Side-chain recognition of a MoaD/ThiS family protein by a minibinder

The target was a MoaD/ThiS family protein from Rhodobacterales, possibly one domain of a longer chain. Its site spanned a sheet face, neighbouring loops and a short helical stretch. All structures and binding outcomes described here were computed rather than measured.

Target sequence: MVKVNLWSSLTRFTDGERAVEIEAGTVAEILDGLTAAYPGLGPILDSGVSVVIDGEIATGRHTPVTPESEVFLMQRLKGG

Starting binder sequence: DNDDFSGGRFSREIIDYLERKFDDVLELREEGYSKEYLVELLENGEDTAEMLEDAGKRQGASERFIRAAKELKEKFRRLRKEIAAQ

Structure prediction before any mutation:
């Protein structure tokens, strides 16, 4: 299980949880798992997020993650 | 100091990204985007900076990185509060 940290307004979709656990080995699997567990996140994730792993912005969907990774979601700006 | 070099964990790269994100919010505000949208972007920036400060402390990031993350957190918070009060 990978612990995924969310920004505070997303808690409206996760029953108040700022951190959720997802079974995943890659960035792609984190995003898919989040939508499967919390469907309300789907549109937000589809609009674009960056995944930050141990203080580094992930470069692609194949980037690996482990249960020891500190994983954060960062909202991507329109146009950027 | 390699911690301030491009690439890698807890480096100038993600600090520069967040600084650009802040400037982009100012641009979106001038373009007439809604208060609610801007506040959410700023909240995400504030929370990301806070998490970077805390994770950086846990994982031994440089003092320069930790201070930069803290200053970004406060910068996002200040603008978020300003816009929310309109």
């Amino acid at each position: 299980m990978v612990k995924v940290n969310l920004w505070s307004s997303l808690t409206r979709f996760t029953d108040g949880e700022r951190a959720v656990e997802i079974e995943a080995g890659t960035v792609a699997e984190i995003l898919d798992g989040l939508t499967a567990a919390y469907p309300g996140l789907g549109p937000i994730l589809d609009s674009g997020v960056s995944v930050v792993i141990d203080g580094e912005i992930a470069t692609g969907r194949h980037t690996p993650v482990t249960p020891e990774s500190e994983v954060f979601l960062m909202q991507r700006l329109k146009g950027g | 100091d390699n911690d301030d070099f491009s690439g890698g964990r807890f480096s100038r790269e993600i600090i520069d990204y967040l600084e650009r994100k802040f400037d982009d919010v100012l641009e979106l505000r001038e373009e007439g985007y809604s208060k609610e949208y801007l506040v959410e972007l700023l909240e995400n920036g504030e929370d990301t900076a806070e998490m970077l400060e805390d994770a950086g402390k846990r994982q031994g990031a440089s003092e320069r990185f930790i201070r930069a993350a803290k200053e970004l957190k406060e910068k996002f918070r200040r603008l978020r509060k300003e816009i929310a009060a309109q």

The 86-residue binder met the target through an N-terminal loop and two helices. The loop lay against target D54 and G55, helix 1 ran from target V52 toward L77, and helix 2 reached from target R12 across W7 and F72 to E70.

1. The first variant was I14L/R58N. Binder I14 had packed against target V52 and I57, and binder R58 had formed a salt bridge with target E70. The predicted complex appeared as stable as the starting one, and the variant was set aside. L14 kept the hydrophobic contacts and added target G55, while N58 only grazed E70, suggesting that the salt bridge was dispensable or its loss offset.

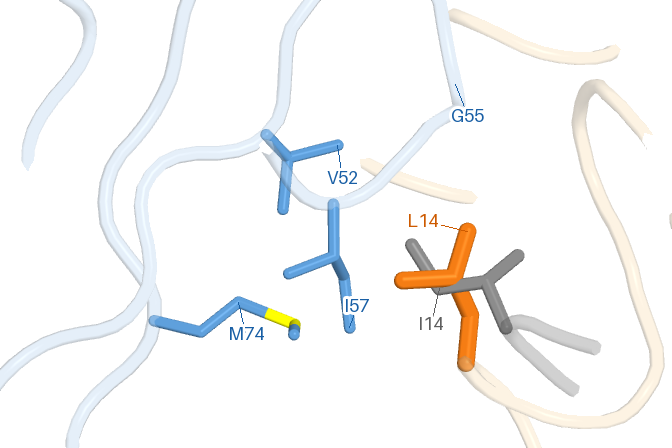
I14L beside target V52, G55, I57 and M74, with the old side chain gray, the new one orange and target residues blue. Throughout, dashed lines are the polar contacts of just the one model drawn; a bond that most other predictions lack is treated as absent in the text.

2. In F10I/D24G/V25L, binder F10 had lain on target D54 and G55, D24 had touched target L77, and V25 had lacked a steady partner. Predicted binding deteriorated sharply versus the starting design. No reliable pose emerged. Losing the aromatic ring or placing flexible glycine in a helix could have been responsible, but the effects were not separable.

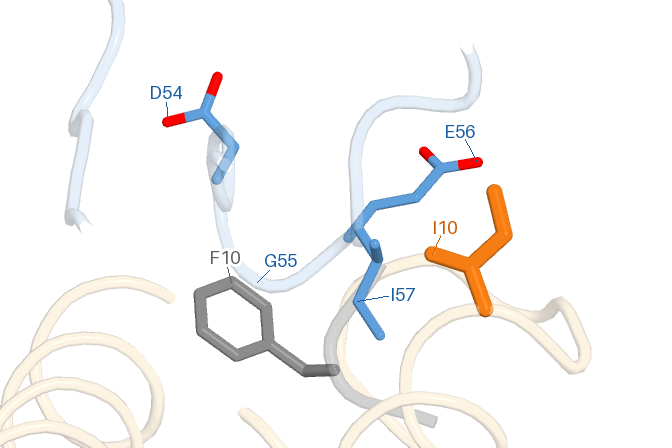
F10I, laid onto the earlier design's pose, with target D54, G55, E56 and I57.

3. D24H/E43Q replaced two binder acids, one resting on target L77 and the other brushing target S8 and S9. Predicted affinity was conserved, and the starting design stayed. H24 still met L77 and Q43 grazed S8, so neither negative charge seemed essential.

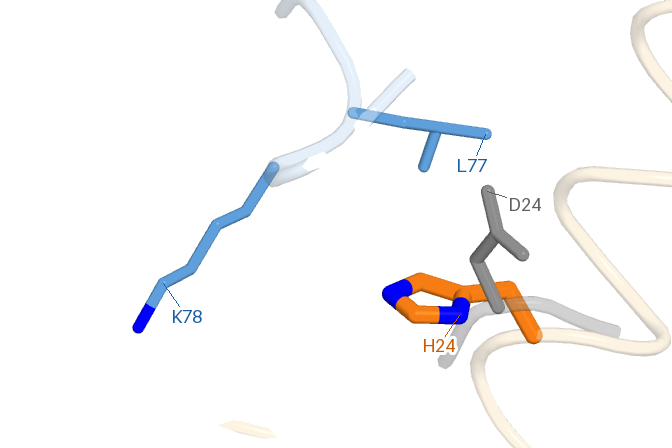
D24H with target L77 and K78.

4. I14V/E40R/E43M altered binder I14, on target V52 and I57; the peripheral E43; and E40, which had hydrogen-bonded to target S9 and paired with target R12. Binding dropped steeply in the model, and the variant was discarded. Its placement on the target was uncertain. An arginine facing R12 would plausibly be repelled, although the other substitutions may have contributed.

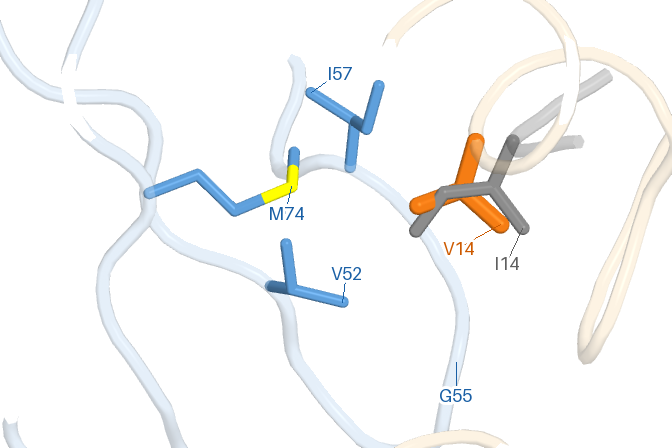
I14V with target V52, G55, I57 and M74.

5. F10Y added a hydroxyl to the binder loop ring that had packed on target D54 and G55, its backbone hydrogen-bonded to that of G55. The modelled complex appeared more stable, making this the best design so far. Y10 kept the same contacts, while binder A55 and Q59 settled against target E70 and Q59 lost its hydrogen bond there. A more polar ring may have suited these acidic surroundings, though no new hydrogen bond accounted for the gain.

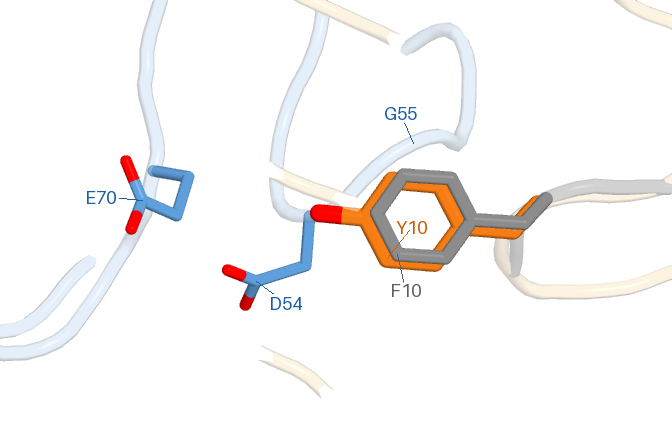
F10Y with target D54, G55 and E70.

6. Y17H changed a helix 1 residue that had rested on target I57 and M74. Predicted binding improved over the best design so far, and H17 was carried forward. It hydrogen-bonded to target S50 and the Q75 backbone, and packed on M74 and R76. The backbone bond to target G55 passed from binder Y10 to S11, and binder K21 lost its bond to the Q75 backbone. A smaller polar side chain probably fitted this partly polar spot better.

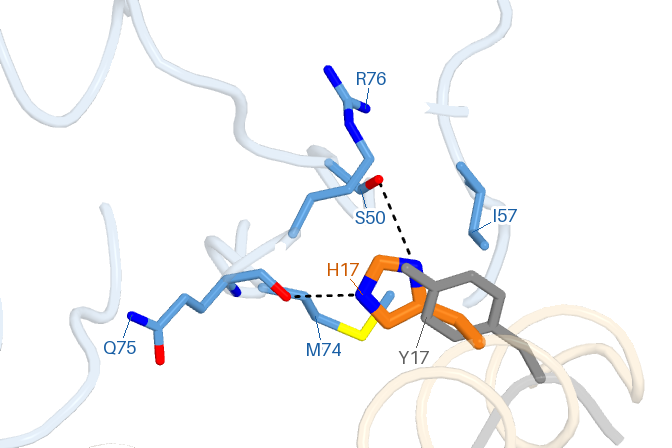
Y17H with target S50, I57, M74, Q75 and R76.

7. R20S shortened a helix 1 residue that had no persistent target contact. Predicted affinity was severely compromised, so R20 stayed. S20 also lacked a partner, but binder S11 lost its bond to target G55, and binder L28 left target K78. Local contacts did not explain the result; serine's weak helix preference may have unsettled helix 1.

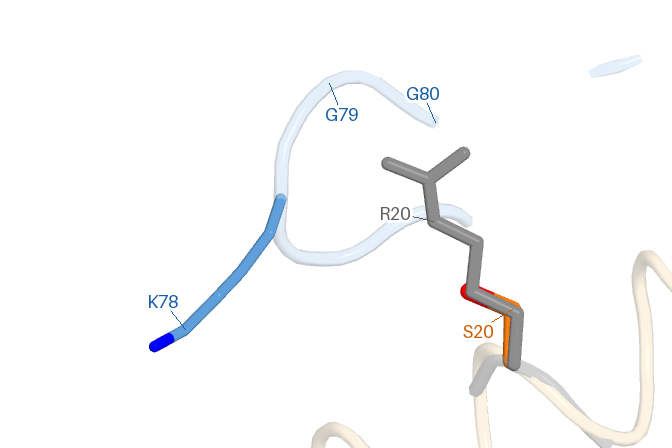
R20S with target K78, G79 and G80.

8. K21R/E40D/L52Q involved binder K21, on target Q75 and L77; E40, on target S9 and R12; and L52, on target F72. Modelled binding fell markedly, and none was kept. R21 still reached Q75 and L77, but D40 lost the salt bridge and Q52 scarcely met F72. The shorter acid and the loss of hydrophobic packing were both plausible causes.

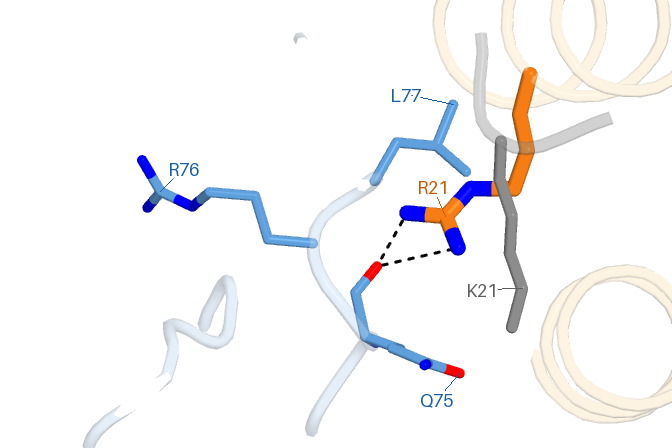
K21R with target Q75, R76 and L77.

9. K21M/E63K/R64L replaced binder K21, which had hydrogen-bonded to target Q75 and packed on Q75 and L77, along with two helix 3 residues without steady target contacts. The predicted complex appeared more stable than the best design so far, and all three were retained. M21 kept the packing without the hydrogen bond, binder H17 gained target I57, and binder L18 gained target M74. An uncharged chain may have suited L77, but indirect effects from helix 3 could not be excluded.

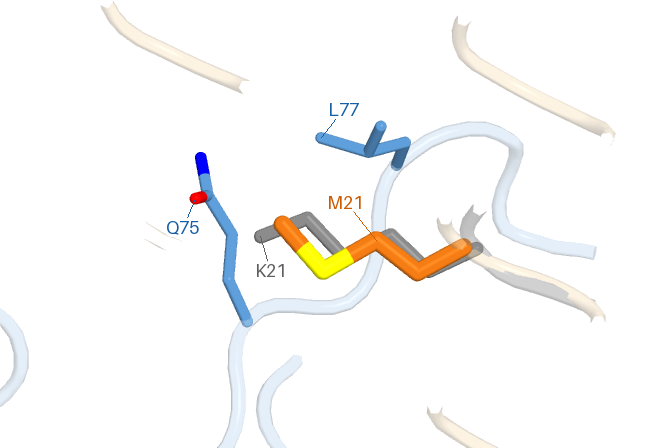
K21M with target Q75 and L77.

10. M51W enlarged a helix 2 residue that had packed on target F72. Predicted binding deteriorated, and methionine remained. W51 touched target N5, E70 and F72, but binder L52 lost target M74 and binder A55 lost F72. The bulky indole apparently made its contacts at its neighbours' expense.

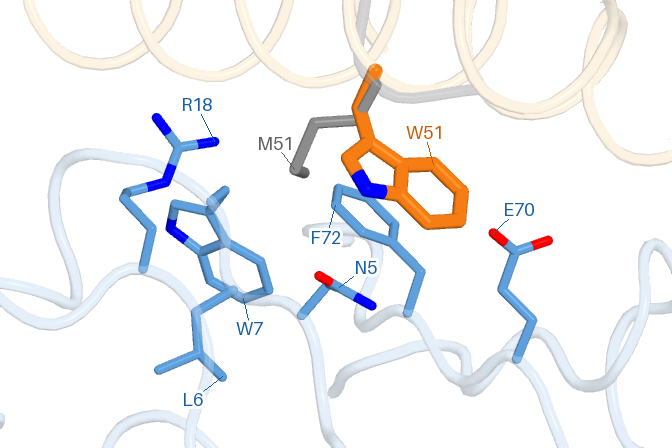
M51W with target N5, L6, W7, R18, E70 and F72.

11. R9K/M51Q changed binder R9, which had bonded to both the carboxylate and backbone of target D54, and M51, on target F72. The pair improved predicted affinity and gave the new best design so far. K9 preserved the salt bridge, while Q51 stayed on F72 and added a hydrogen bond to the target L6 backbone. A slender chain with a polar tip may have served both purposes, although neither substitution was tested alone.

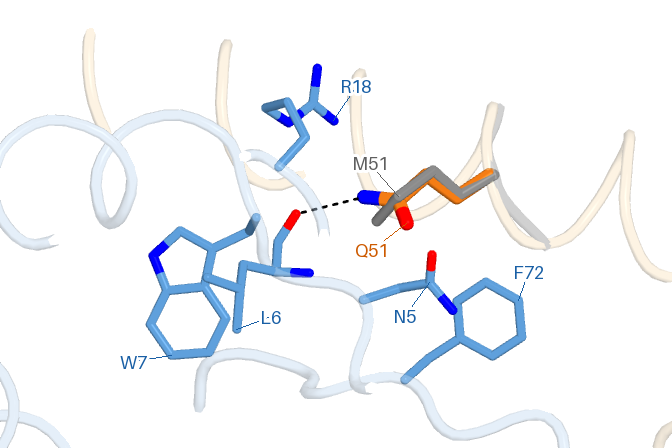
M51Q with target N5, L6, W7, R18 and F72.

12. In E40N/A55M, binder E40 had engaged target S9 and R12, and A55 had sat against target F72. Binding dropped heavily according to the model, and the pair was rejected. N40 had no steady contact, and binder N44 lost hydrogen bonds to target S8 and the S9 backbone. M55 reached target E70 and F72 while binder Q51 left F72. Lost charge pairing, crowding or both may have been to blame.

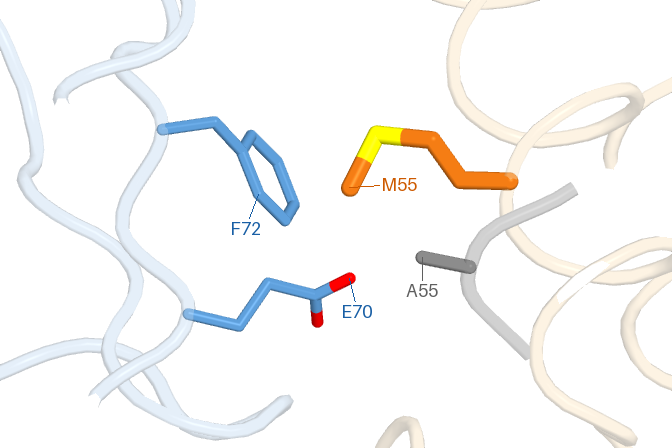
A55M with target E70 and F72.

13. R20H returned to the helix 1 position without a steady target partner. The modelled complex appeared as stable as the best design so far, which kept R20. H20 merely brushed target G80. Positive charge therefore seemed unnecessary, and histidine's bulk may have supplied something serine lacked.

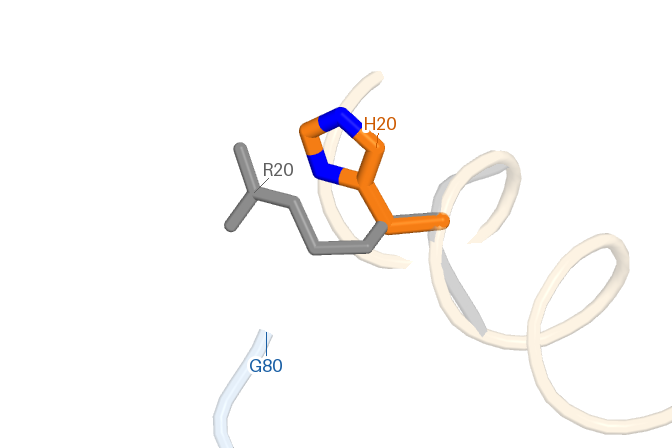
R20H with target G80.

14. D47P replaced a helix 2 acid that had hydrogen-bonded to the target S8 backbone and paired with target R18. Predicted binding deteriorated greatly, so D47 stayed. No dependable pose was found. Proline can make neither interaction and lacks the amide hydrogen needed within a helix, so both contacts and shape probably suffered.

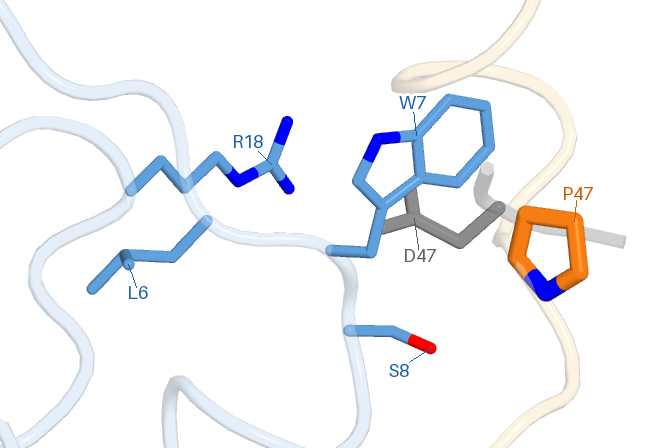
D47P with target L6, W7, S8 and R18.

15. D24Y/N44S altered binder D24, on target L77 and K78, and N44, which had packed on target W7 and hydrogen-bonded to S8, S9 and Q75. Predicted affinity was badly compromised, and neither was adopted. Y24 extended to target G79, while S44 kept W7 and Q75 but lost S8 and S9. Serine was probably too short to bridge these residues, though the tyrosine may have shared responsibility.

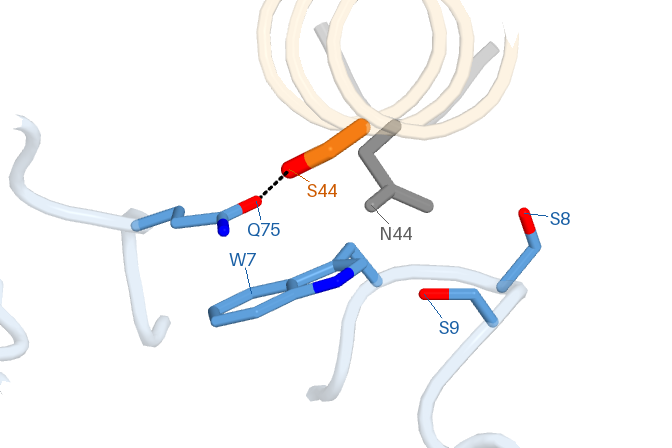
N44S with target W7, S8, S9 and Q75.

16. T48M lengthened a helix 2 residue that had touched target M74. Modelled binding held steady, and T48 was kept. M48 additionally reached target W7 and Q75, so there seemed to be room here but little reward for filling it.

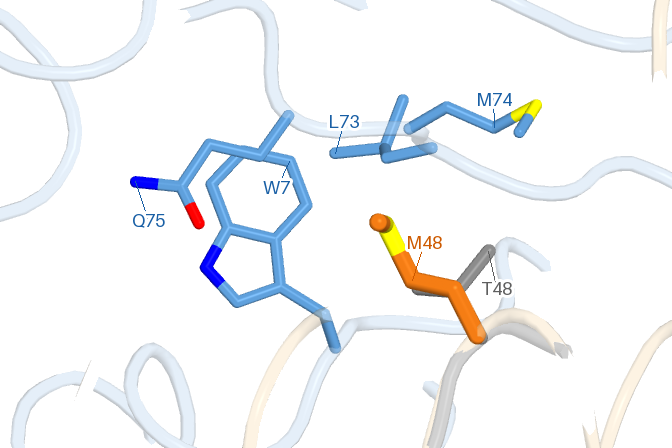
T48M with target W7, L73, M74 and Q75.

17. H17N replaced the binder ring that had hydrogen-bonded to target S50 and packed on I57, M74 and R76. The predicted complex appeared equally stable, and H17 remained. N17 retained only I57. The S50 bond thus seemed dispensable, and the earlier gain over tyrosine may have owed more to reduced bulk.

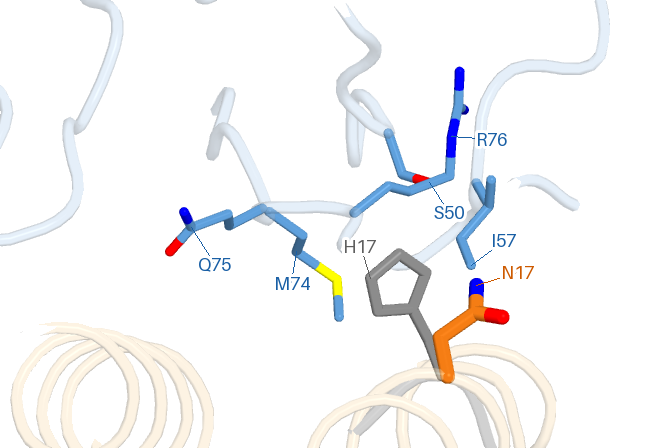
H17N with target S50, I57, M74, Q75 and R76.

18. E40D removed one methylene from the binder acid that had packed on target S9 and paired with R12. Predicted binding deteriorated versus the best design so far, and E40 stayed. D40 made no steady contact, and binder N44 again lost its bonds to target S8 and the S9 backbone. With charge unchanged, reach was the likely difference, consistent with the other variants that shortened this residue.

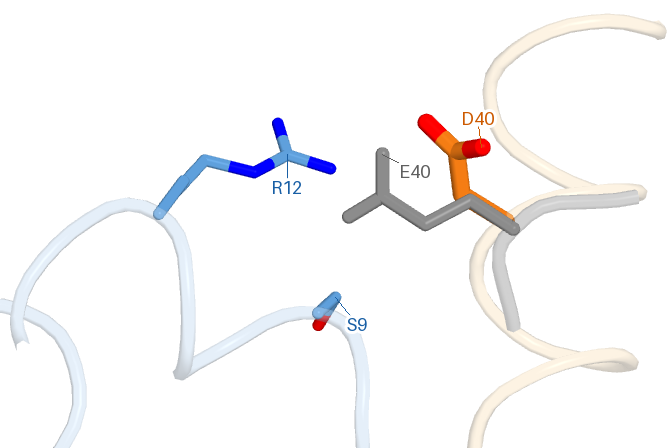
E40D with target S9 and R12.

The best design overall was variant 11, carrying R9K/F10Y/Y17H/K21M/M51Q/E63K/R64L. It was predicted to bind far better than the starting design, with a confidently modelled interface.

Final binder sequence: DNDDFSGGKYSREIIDHLERMFDDVLELREEGYSKEYLVELLENGEDTAEQLEDAGKRQGASKLFIRAAKELKEKFRRLRKEIAAQ

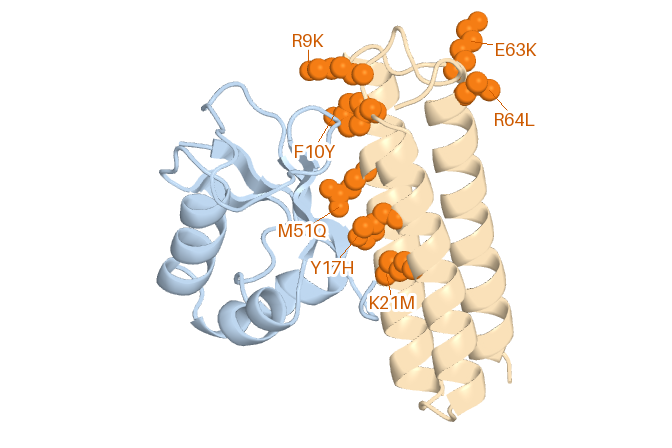
The final complex, with the target pale blue, the binder pale orange and side chains that differ from the start as orange spheres.

For this target, the predictions favored a polar network on binder helix 2: glutamate at 40 to reach target R12, asparagine at 44 to bridge target S8, S9 and Q75, and aspartate at 47 facing target S8 and R18. Alongside it, binder I14, L18 and L52 covered the hydrophobic patch of target V52, I57, F72 and M74. The preferred design also had lysine at binder position 9 by target D54, tyrosine at 10 on G55, a compact polar residue at 17, methionine at 21 on L77 and glutamine at 51 by the L6 backbone, though the choices at 9, 21 and 51 were supported only in combination. The models disfavored aspartate at 40, proline at 47, tryptophan at 51 and serine at 20 and, less certainly, loss of the acid at 40, a shorter residue at 44 or a larger one at 55.